Biochemist: The target is the universal stress protein UspA from Halobacteriales: MCLLGEYCCMTTYLVGTDGLETSAALSEYLGETVREGDVVHVVCALGPTPEQAEIDRGEEAIAVFADGLGDRISVEHHRPIRSTPPARELLITAREVDADRIVVGLRQHSRTERVISGSTAQDVLKNADRPVVAVPLDAA

The starting nanobody, numbered sequentially along its chain, is: QVQLQESGGGLVQAGGSLRLSCVASGRPVEDLFMVWFRQAPGKERKFVAAIGGERTYYAESVKGRFTISRDNAKNTVHLQMNSLKPEDTAVYYCHSYDSEYDEDYWGKGTQVTVSS

Predicted starting complex, target first:
Amino acid sequence: MCLLGEYCCMTTYLVGTDGLETSAALSEYLGETVREGDVVHVVCALGPTPEQAEIDRGEEAIAVFADGLGDRISVEHHRPIRSTPPARELLITAREVDADRIVVGLRQHSRTERVISGSTAQDVLKNADRPVVAVPLDAA
Amino acid sequence: QVQLQESGGGLVQAGGSLRLSCVASGRPVEDLFMVWFRQAPGKERKFVAAIGGERTYYAESVKGRFTISRDNAKNTVHLQMNSLKPEDTAVYYCHSYDSEYDEDYWGKGTQVTVSS
């Protein structure tokens, strides 16, 4: 922390989302954590041949962060369209933007549903070279 | 499939209140992630509030003024909007995503107009 002079310590977050519920939960976490001047990079990896509905959901999911965090937080959007797995996209983007932390959702098993691939969060945790925050999500 | 129908919009003076309702059919609302969006003329659609499971979420611009709630017996989600401001003027849309079927559902919208 270095807020005593003309300089402010900025924290850069790299956030992965796959939909509105993930975005709402992660935006709530970030809203309690980020400070004015921090930067949030939001990644929604769509794969190589996304359907239009997937594109639209991705755009809506990313937009939740700007609305949830307000204008004082800089939100940068990333929608890579390639065959790289989502976890690798997060790790690559985190390096490209020099993120201080990676933030991902961790889905929990519901009584009636199997765990929806914790593989992205697990793969990020296994392979990250920087701190990772895993935010539990309520499964529907 | 899910169908959504909003009601409760209208004209109100600044400082006033409105209560929006979104009636769902086809699925129990307690099994859905329900979202309110709003869209002012010429602007992008913006997130307002959401409810899923036991958790509620709010856009920064509405925290403390708006409350989202769910009435499972009536299969309805409500948005209580208090301390309304002219910048709250928009068409309000109810939305749901059903992860079981990977489908999005939208209502037709209800107009809210807040006069100064």
């Amino acid at each position: 922390m270095c807020l005593l002079g003309e300089y402010c310590c900025m924290t850069t977050y790299l956030v992965g989302t796959d939909g509105l519920e993930t975005s709402a939960a992660l935006s709530e976490y970030l809203g309690e954590t980020v400070r004015e001047g921090d930067v949030v990079h939001v990644v929604c990896a769509l794969g190589p041949t996304p359907e239009q509905a997937e594109i639209d959901r991705g755009e809506e999911a990313i937009a939740v962060f700007a609305d949830g965090l307000g204008d004082r937080i800089s939100v940068e959007h990333h929608r890579p369209i390639r065959s790289t797995p989502p976890a690798r996209e997060l790790l690559i983007t985190a390096r490209e933007v020099d993120a201080d932390r990676i933030v991902v959702g961790l889905r929990q098993h519901s009584r009636t549903e199997r765990v929806i691939s914790g593989s992205t969060a697990q793969d990020v945790l296994k392979n990250a070279d920087r701190p990772v925050v895993a935010v539990p999500l309520d499964a529907a | 499939q899910v169908q959504l129908q909003e009601s409760g919009g209208g004209l109100v003076q600044a400082g006033g209140s409105l209560r929006l309702s979104c009636v769902a059919s086809g699925r129990p609302v307690e099994d859905l992630f329900m979202v309110w969006f709003r869209q002012a003329p010429g602007k992008e659609r913006k997130f307002v509030a959401a409810i899923g499971g036991e958790r509620t979420y709010y856009a920064e611009s509405v925290k403390g003024r708006f409350t989202i709630s769910r009435d499972n017996a009536k299969n309805t989600v409500h948005l209580q909007m208090n301390s309304l401001k002219p910048e709250d003027t928009a068409v309000y849309y109810c939305h749901s995503y059903d992860s079981e079927y990977d489908e999005d559902y939208w209502g037709k919208g209800t107009q809210v107009t807040v006069s100064s």

Structural biologist: All structures and binding changes here are computed predictions, unconfirmed by measurement.

Biochemist: Gly52→Ile in the binder: keep or toss?

Structural biologist: Toss; predicted binding worsens. Gly52, in CDR2, only grazes the target's Asp138, and with isoleucine the binder cannot be placed reliably. There may be too little room for a branched side chain.

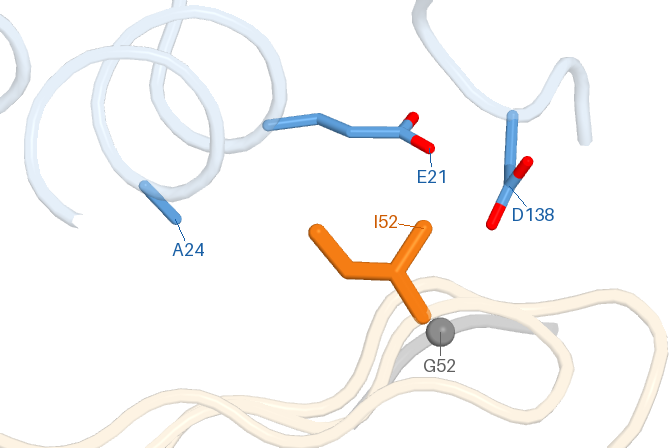
Gly52→Ile laid onto the reference pose, with the old side chain gray, the new one orange, and target Glu21, Ala24 and Asp138 blue. In every panel, a dashed line is a polar contact in that particular model; only those that persist from model to model count as bonds in the text.

Biochemist: Would Tyr57→Leu strengthen the binder's grip?

Structural biologist: No, it is predicted to weaken it. This CDR2 tyrosine rests against Ala24, Ala25 and Glu28 on a target helix, whereas the leucine candidate finds no dependable pose. A broad ring probably covers those small alanines better.

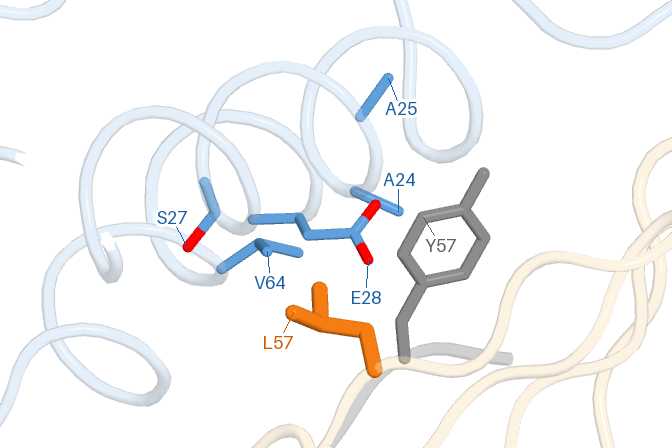
Tyr57→Leu, with target Ala24, Ala25 and Glu28.

Biochemist: Should Asp31→Tyr/Arg55→Ile/Tyr57→Met count as a gain-of-binding candidate?

Structural biologist: No, it loses predicted binding, and its placement is uncertain. Asp31 in CDR1 has no stable contact to lose, but Arg55 in CDR2 forms a salt bridge with target Glu28 and leans on Asp138. Removing that charge and the Tyr57 ring could both matter, though their effects cannot be separated.

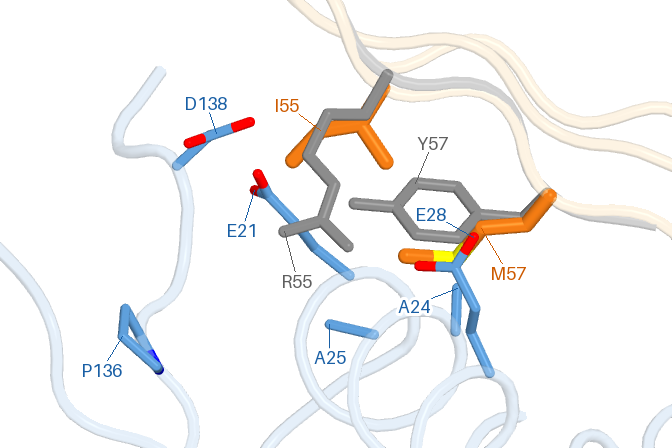
Arg55→Ile/Tyr57→Met laid onto the reference pose, with target Ala24, Ala25, Glu28 and Asp138.

Biochemist: Judge Tyr97→Phe: does binding drop?

Structural biologist: Yes, it drops in the prediction. Tyr97, in CDR3, lies against the target's Arg57. Phenylalanine lacks only the hydroxyl, yet no convincing pose emerges. The contacts don't explain why.

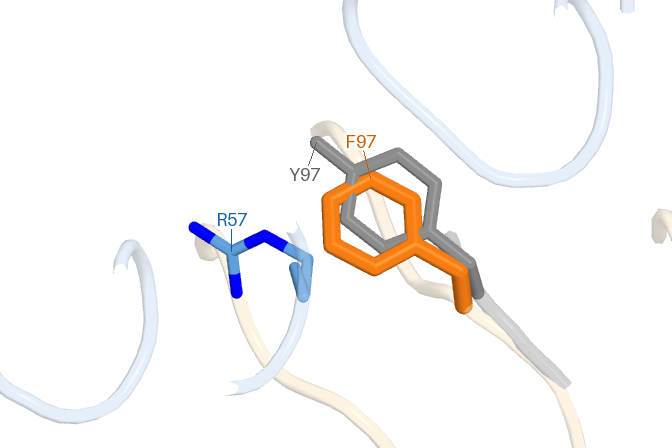
Tyr97→Phe laid onto the reference pose, with target Arg57.

Biochemist: Does Gly52→Leu/Thr56→Ala/Asp102→Tyr help or hurt?

Structural biologist: It hurts predicted binding and leaves the pose unresolved. In the reference, Thr56 in CDR2 brushes target Glu28, and Asp102 in CDR3 forms a salt bridge with target Arg57. Bulk at position 52 or the missing charge could be responsible, but neither is isolated here.

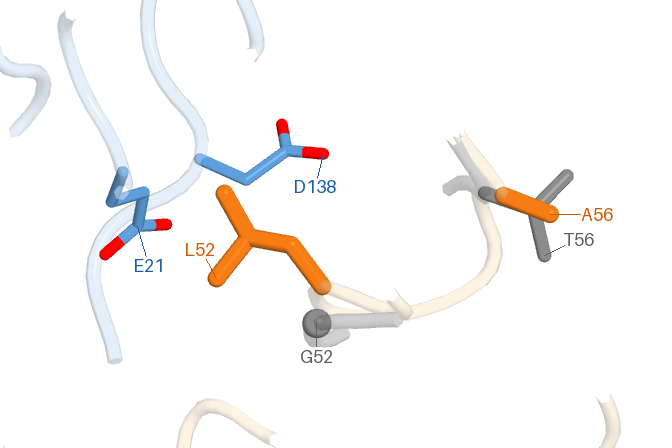
Gly52→Leu/Thr56→Ala laid onto the reference pose, with target Glu21 and Asp138.

Biochemist: Classify Ser99→Arg: enhancing, neutral or detrimental?

Structural biologist: Strongly enhancing for predicted affinity, so this becomes the reference. Ser99 in CDR3 has no consistent partner. The arginine sits near the target's Arg107, a like-charge pairing that doesn't explain the gain. A long, positive side chain may suit the largely acidic surface around it.

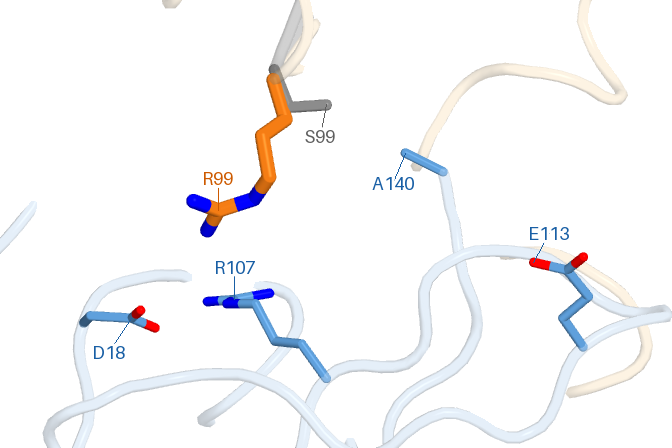
Ser99→Arg, with target Asp18, Arg107 and Glu113.

Biochemist: Arg99→Tyr: keep or toss?

Structural biologist: Toss; computed binding worsens sharply. Tyrosine removes the like-charge pairing, touches target Glu21 and hydrogen-bonds to it, while binder Trp106 gains contact with target Glu60. Despite those additions, arginine beats tyrosine as it does serine, which suggests that positive charge matters here.

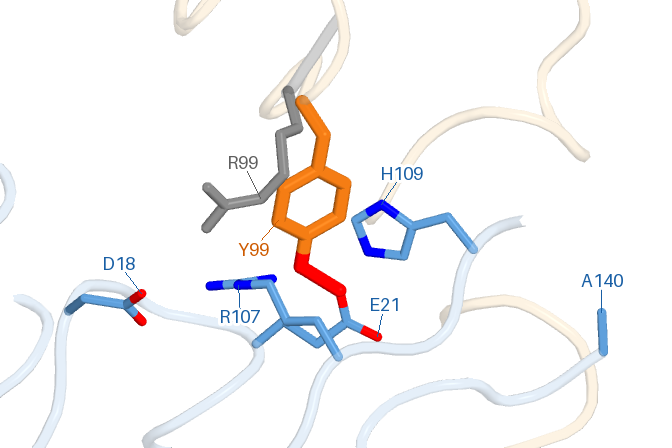
Arg99→Tyr, with target Asp18, Glu21 and Arg107.

Biochemist: Would Gly53→Tyr/Glu54→Asn/Tyr97→Val strengthen the grip?

Structural biologist: Yes, modelled binding strengthens, and all three join the reference. In CDR2, Gly53 and Glu54 only skim the target's Asp138. Tyr53 now lies along the target's tail, Asp138, Ala139 and Ala140, while Asn54 hydrogen-bonds to Asp138 and the Ala139 backbone. The binder's backbone at 53, 54 and 55 also bonds to Asp138.

Meanwhile, Val97 gives up tyrosine's contact with target Arg57 and hardly reaches Leu20. The hold on the tail plausibly drives the gain, but no single substitution can take credit.

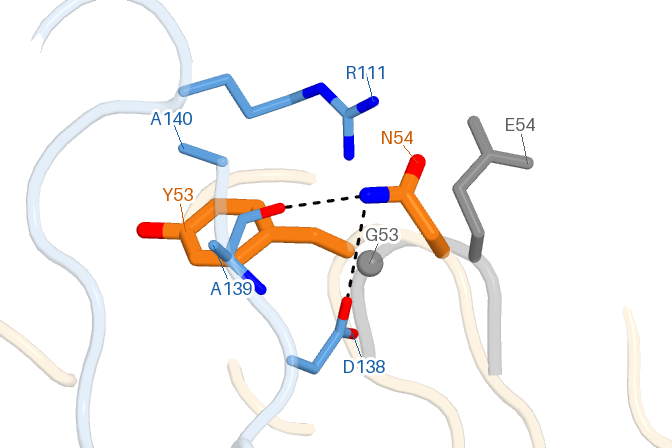
Gly53→Tyr/Glu54→Asn, with target Arg111, Asp138, Ala139 and Ala140.

Biochemist: Is Arg55→His a gain-of-binding substitution?

Structural biologist: No, it is expected to lose binding. Histidine preserves the packing and backbone hydrogen bond with target Asp138, but not the salt bridge to Glu28, probably because it is shorter and mostly uncharged. The bridge between binder Asp102 and target Arg57 also disappears.

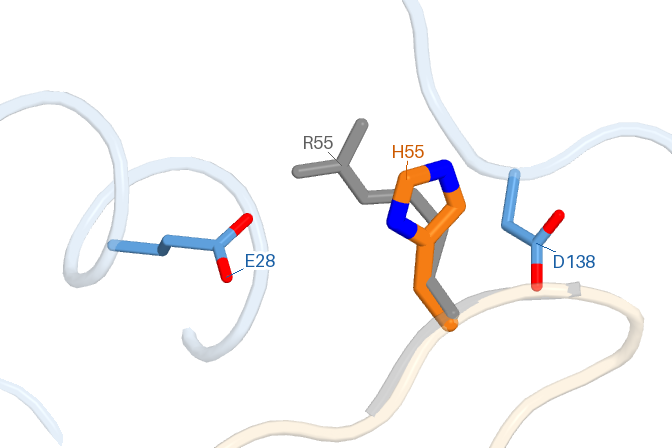
Arg55→His, with target Glu28 and Asp138.

Biochemist: Judge Asp31→Glu: does binding drop?

Structural biologist: No, predicted binding climbs, and Glu31 enters the reference. Aspartate has no lasting contact, whereas glutamate just reaches the target's Arg111. The extra methylene may bring opposite charges closer, although so light a contact is thin evidence.

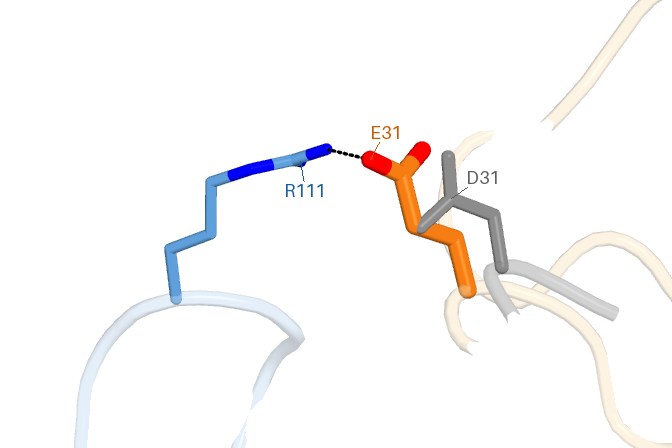
Asp31→Glu, with target Arg111.

Biochemist: Does Tyr53→Lys help or hurt?

Structural biologist: It hurts, by prediction. Lysine retains the backbone hydrogen bond to target Asp138 but loses the packing along Asp138, Ala139 and Ala140. The tail seems to prefer a flat ring to a flexible positive chain, despite its acidity.

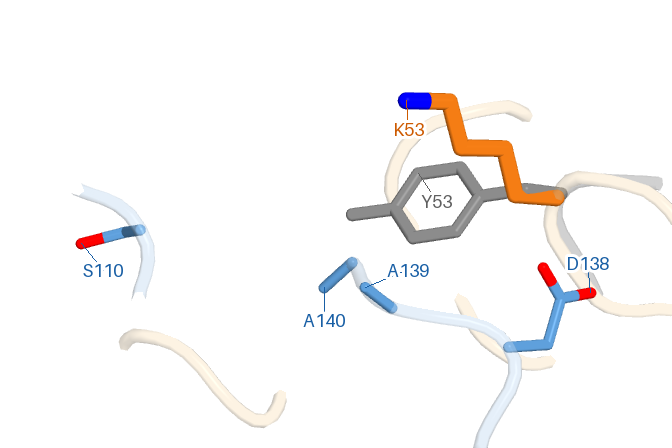
Tyr53→Lys, with target Asp138, Ala139 and Ala140.

Biochemist: Classify Arg27→Val/Glu31→Asp/Glu100→Leu: enhancing, neutral or detrimental?

Structural biologist: Strongly detrimental to computed affinity. Position 27 in CDR1 has no regular partner either way. Glu31 and CDR3's Glu100 both give up a light touch on target Arg111, and Leu100 settles against Thr112 instead. Weaker attraction to Arg111 may contribute, and Asp31 reverses an earlier gain, but each substitution's share is unknown.

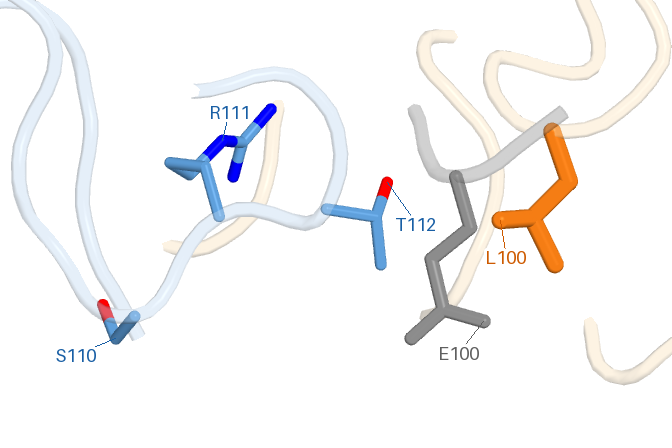
Glu100→Leu, with target Ser110, Arg111 and Thr112.

Biochemist: Asn54→Asp: keep or toss?

Structural biologist: Toss; predicted binding is far worse. Aspartate gains a salt bridge with target Arg111, but loses asparagine's hydrogen bonds and puts negative charge beside Asp138. Binder Tyr53 also lets go of Ala139 and Ala140, and Arg55 loses its backbone bond, though Arg99 gains contact with target Glu21. Replacing a hydrogen-bond donor with an acid probably repels the tail.

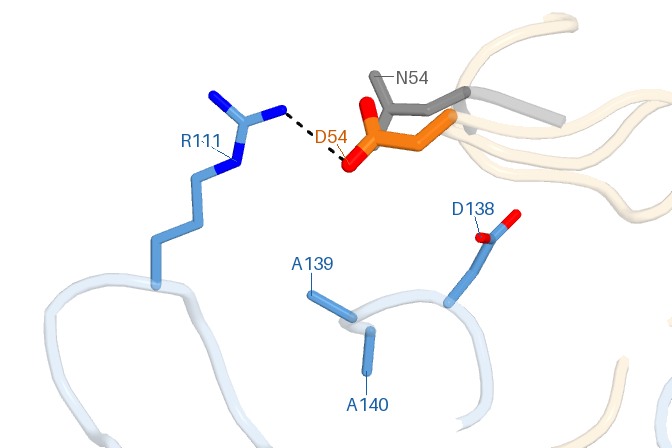
Asn54→Asp, with target Arg111, Asp138, Ala139 and Ala140.

Biochemist: Would Tyr57→Thr strengthen the grip?

Structural biologist: No, the modelled grip weakens greatly. Threonine still touches target Ala24 and adds a hydrogen bond to its backbone, but misses Ala25 and Glu28. Binder Arg55 picks up Ala25, while Tyr53 loses Ala140 and Asn54 loses its bonds to Asp138. The Tyr57 ring may both cover the helix and position CDR2 against the tail.

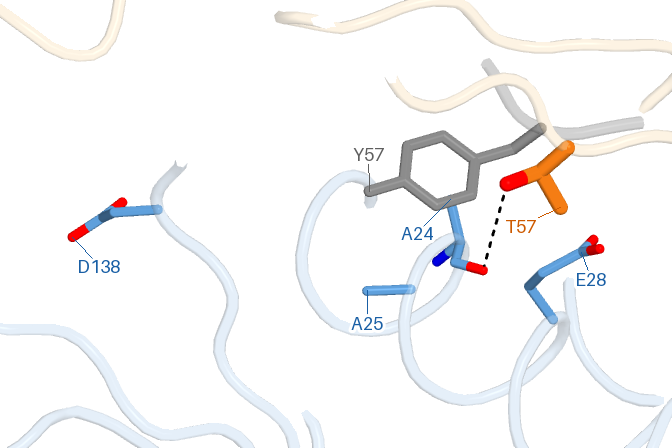
Tyr57→Thr, with target Ala24, Ala25, Glu28 and Asp138.

Biochemist: Should Tyr53→Phe/Tyr57→Lys/Val97→Arg count as a gain-of-binding candidate?

Structural biologist: No, predicted binding falls steeply, with no trustworthy pose. The substitutions alter Tyr53 on the target's tail, Tyr57 on its helix and Val97 near its Leu20. Losing the ring at 57 fits the earlier results, but the other two may contribute.

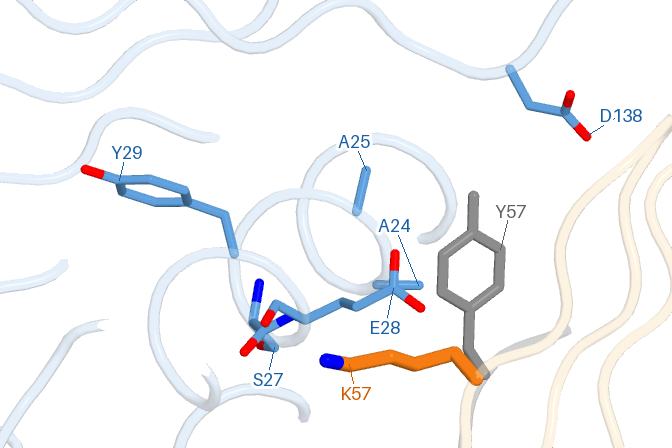
Tyr57→Lys laid onto the reference pose, with target Ala24, Ala25 and Glu28.

Biochemist: Which design comes out best overall?

Structural biologist: The one carrying Asp31→Glu/Gly53→Tyr/Glu54→Asn/Tyr97→Val/Ser99→Arg. It is predicted to bind far better than the start, and its interface is modelled with confidence. Its sequence is: QVQLQESGGGLVQAGGSLRLSCVASGRPVEELFMVWFRQAPGKERKFVAAIGYNRTYYAESVKGRFTISRDNAKNTVHLQMNSLKPEDTAVYYCHSVDREYDEDYWGKGTQVTVSS

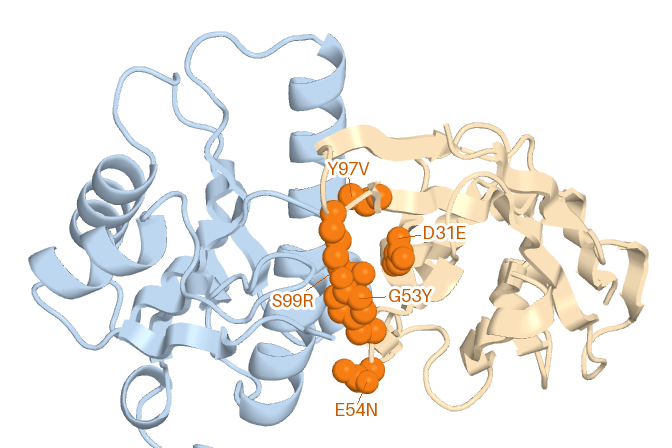
The whole final complex, with the target pale blue, the binder pale orange and side chains that differ from the start as orange spheres.

Biochemist: What does this target want from a binder?

Structural biologist: The predictions favor a CDR2 that holds both helix and tail. That means tyrosine at 57 over the target's Ala24 and Ala25, arginine at 55 reaching its Glu28, an aromatic ring at 53 along the tail, and a neutral hydrogen-bond donor, asparagine, at 54 beside its Asp138.

They also favor arginine at 99, which forms a salt bridge with target Glu21 in the final model, and glutamate at 31 near target Arg111. Several binder positions contribute without having been varied: Phe33 and Phe37 cover target Leu20, Phe47 meets target Val64 and Asp67, and Asp104 pairs with target Arg57.

The predictions argue against bulk at 52, lysine at 53, an acid at 54, losing the ring at 57, and removing the positive charge at 55 or 99. They also suggest that a new hydrogen bond or salt bridge is a poor trade when it loosens the hold on the target's tail.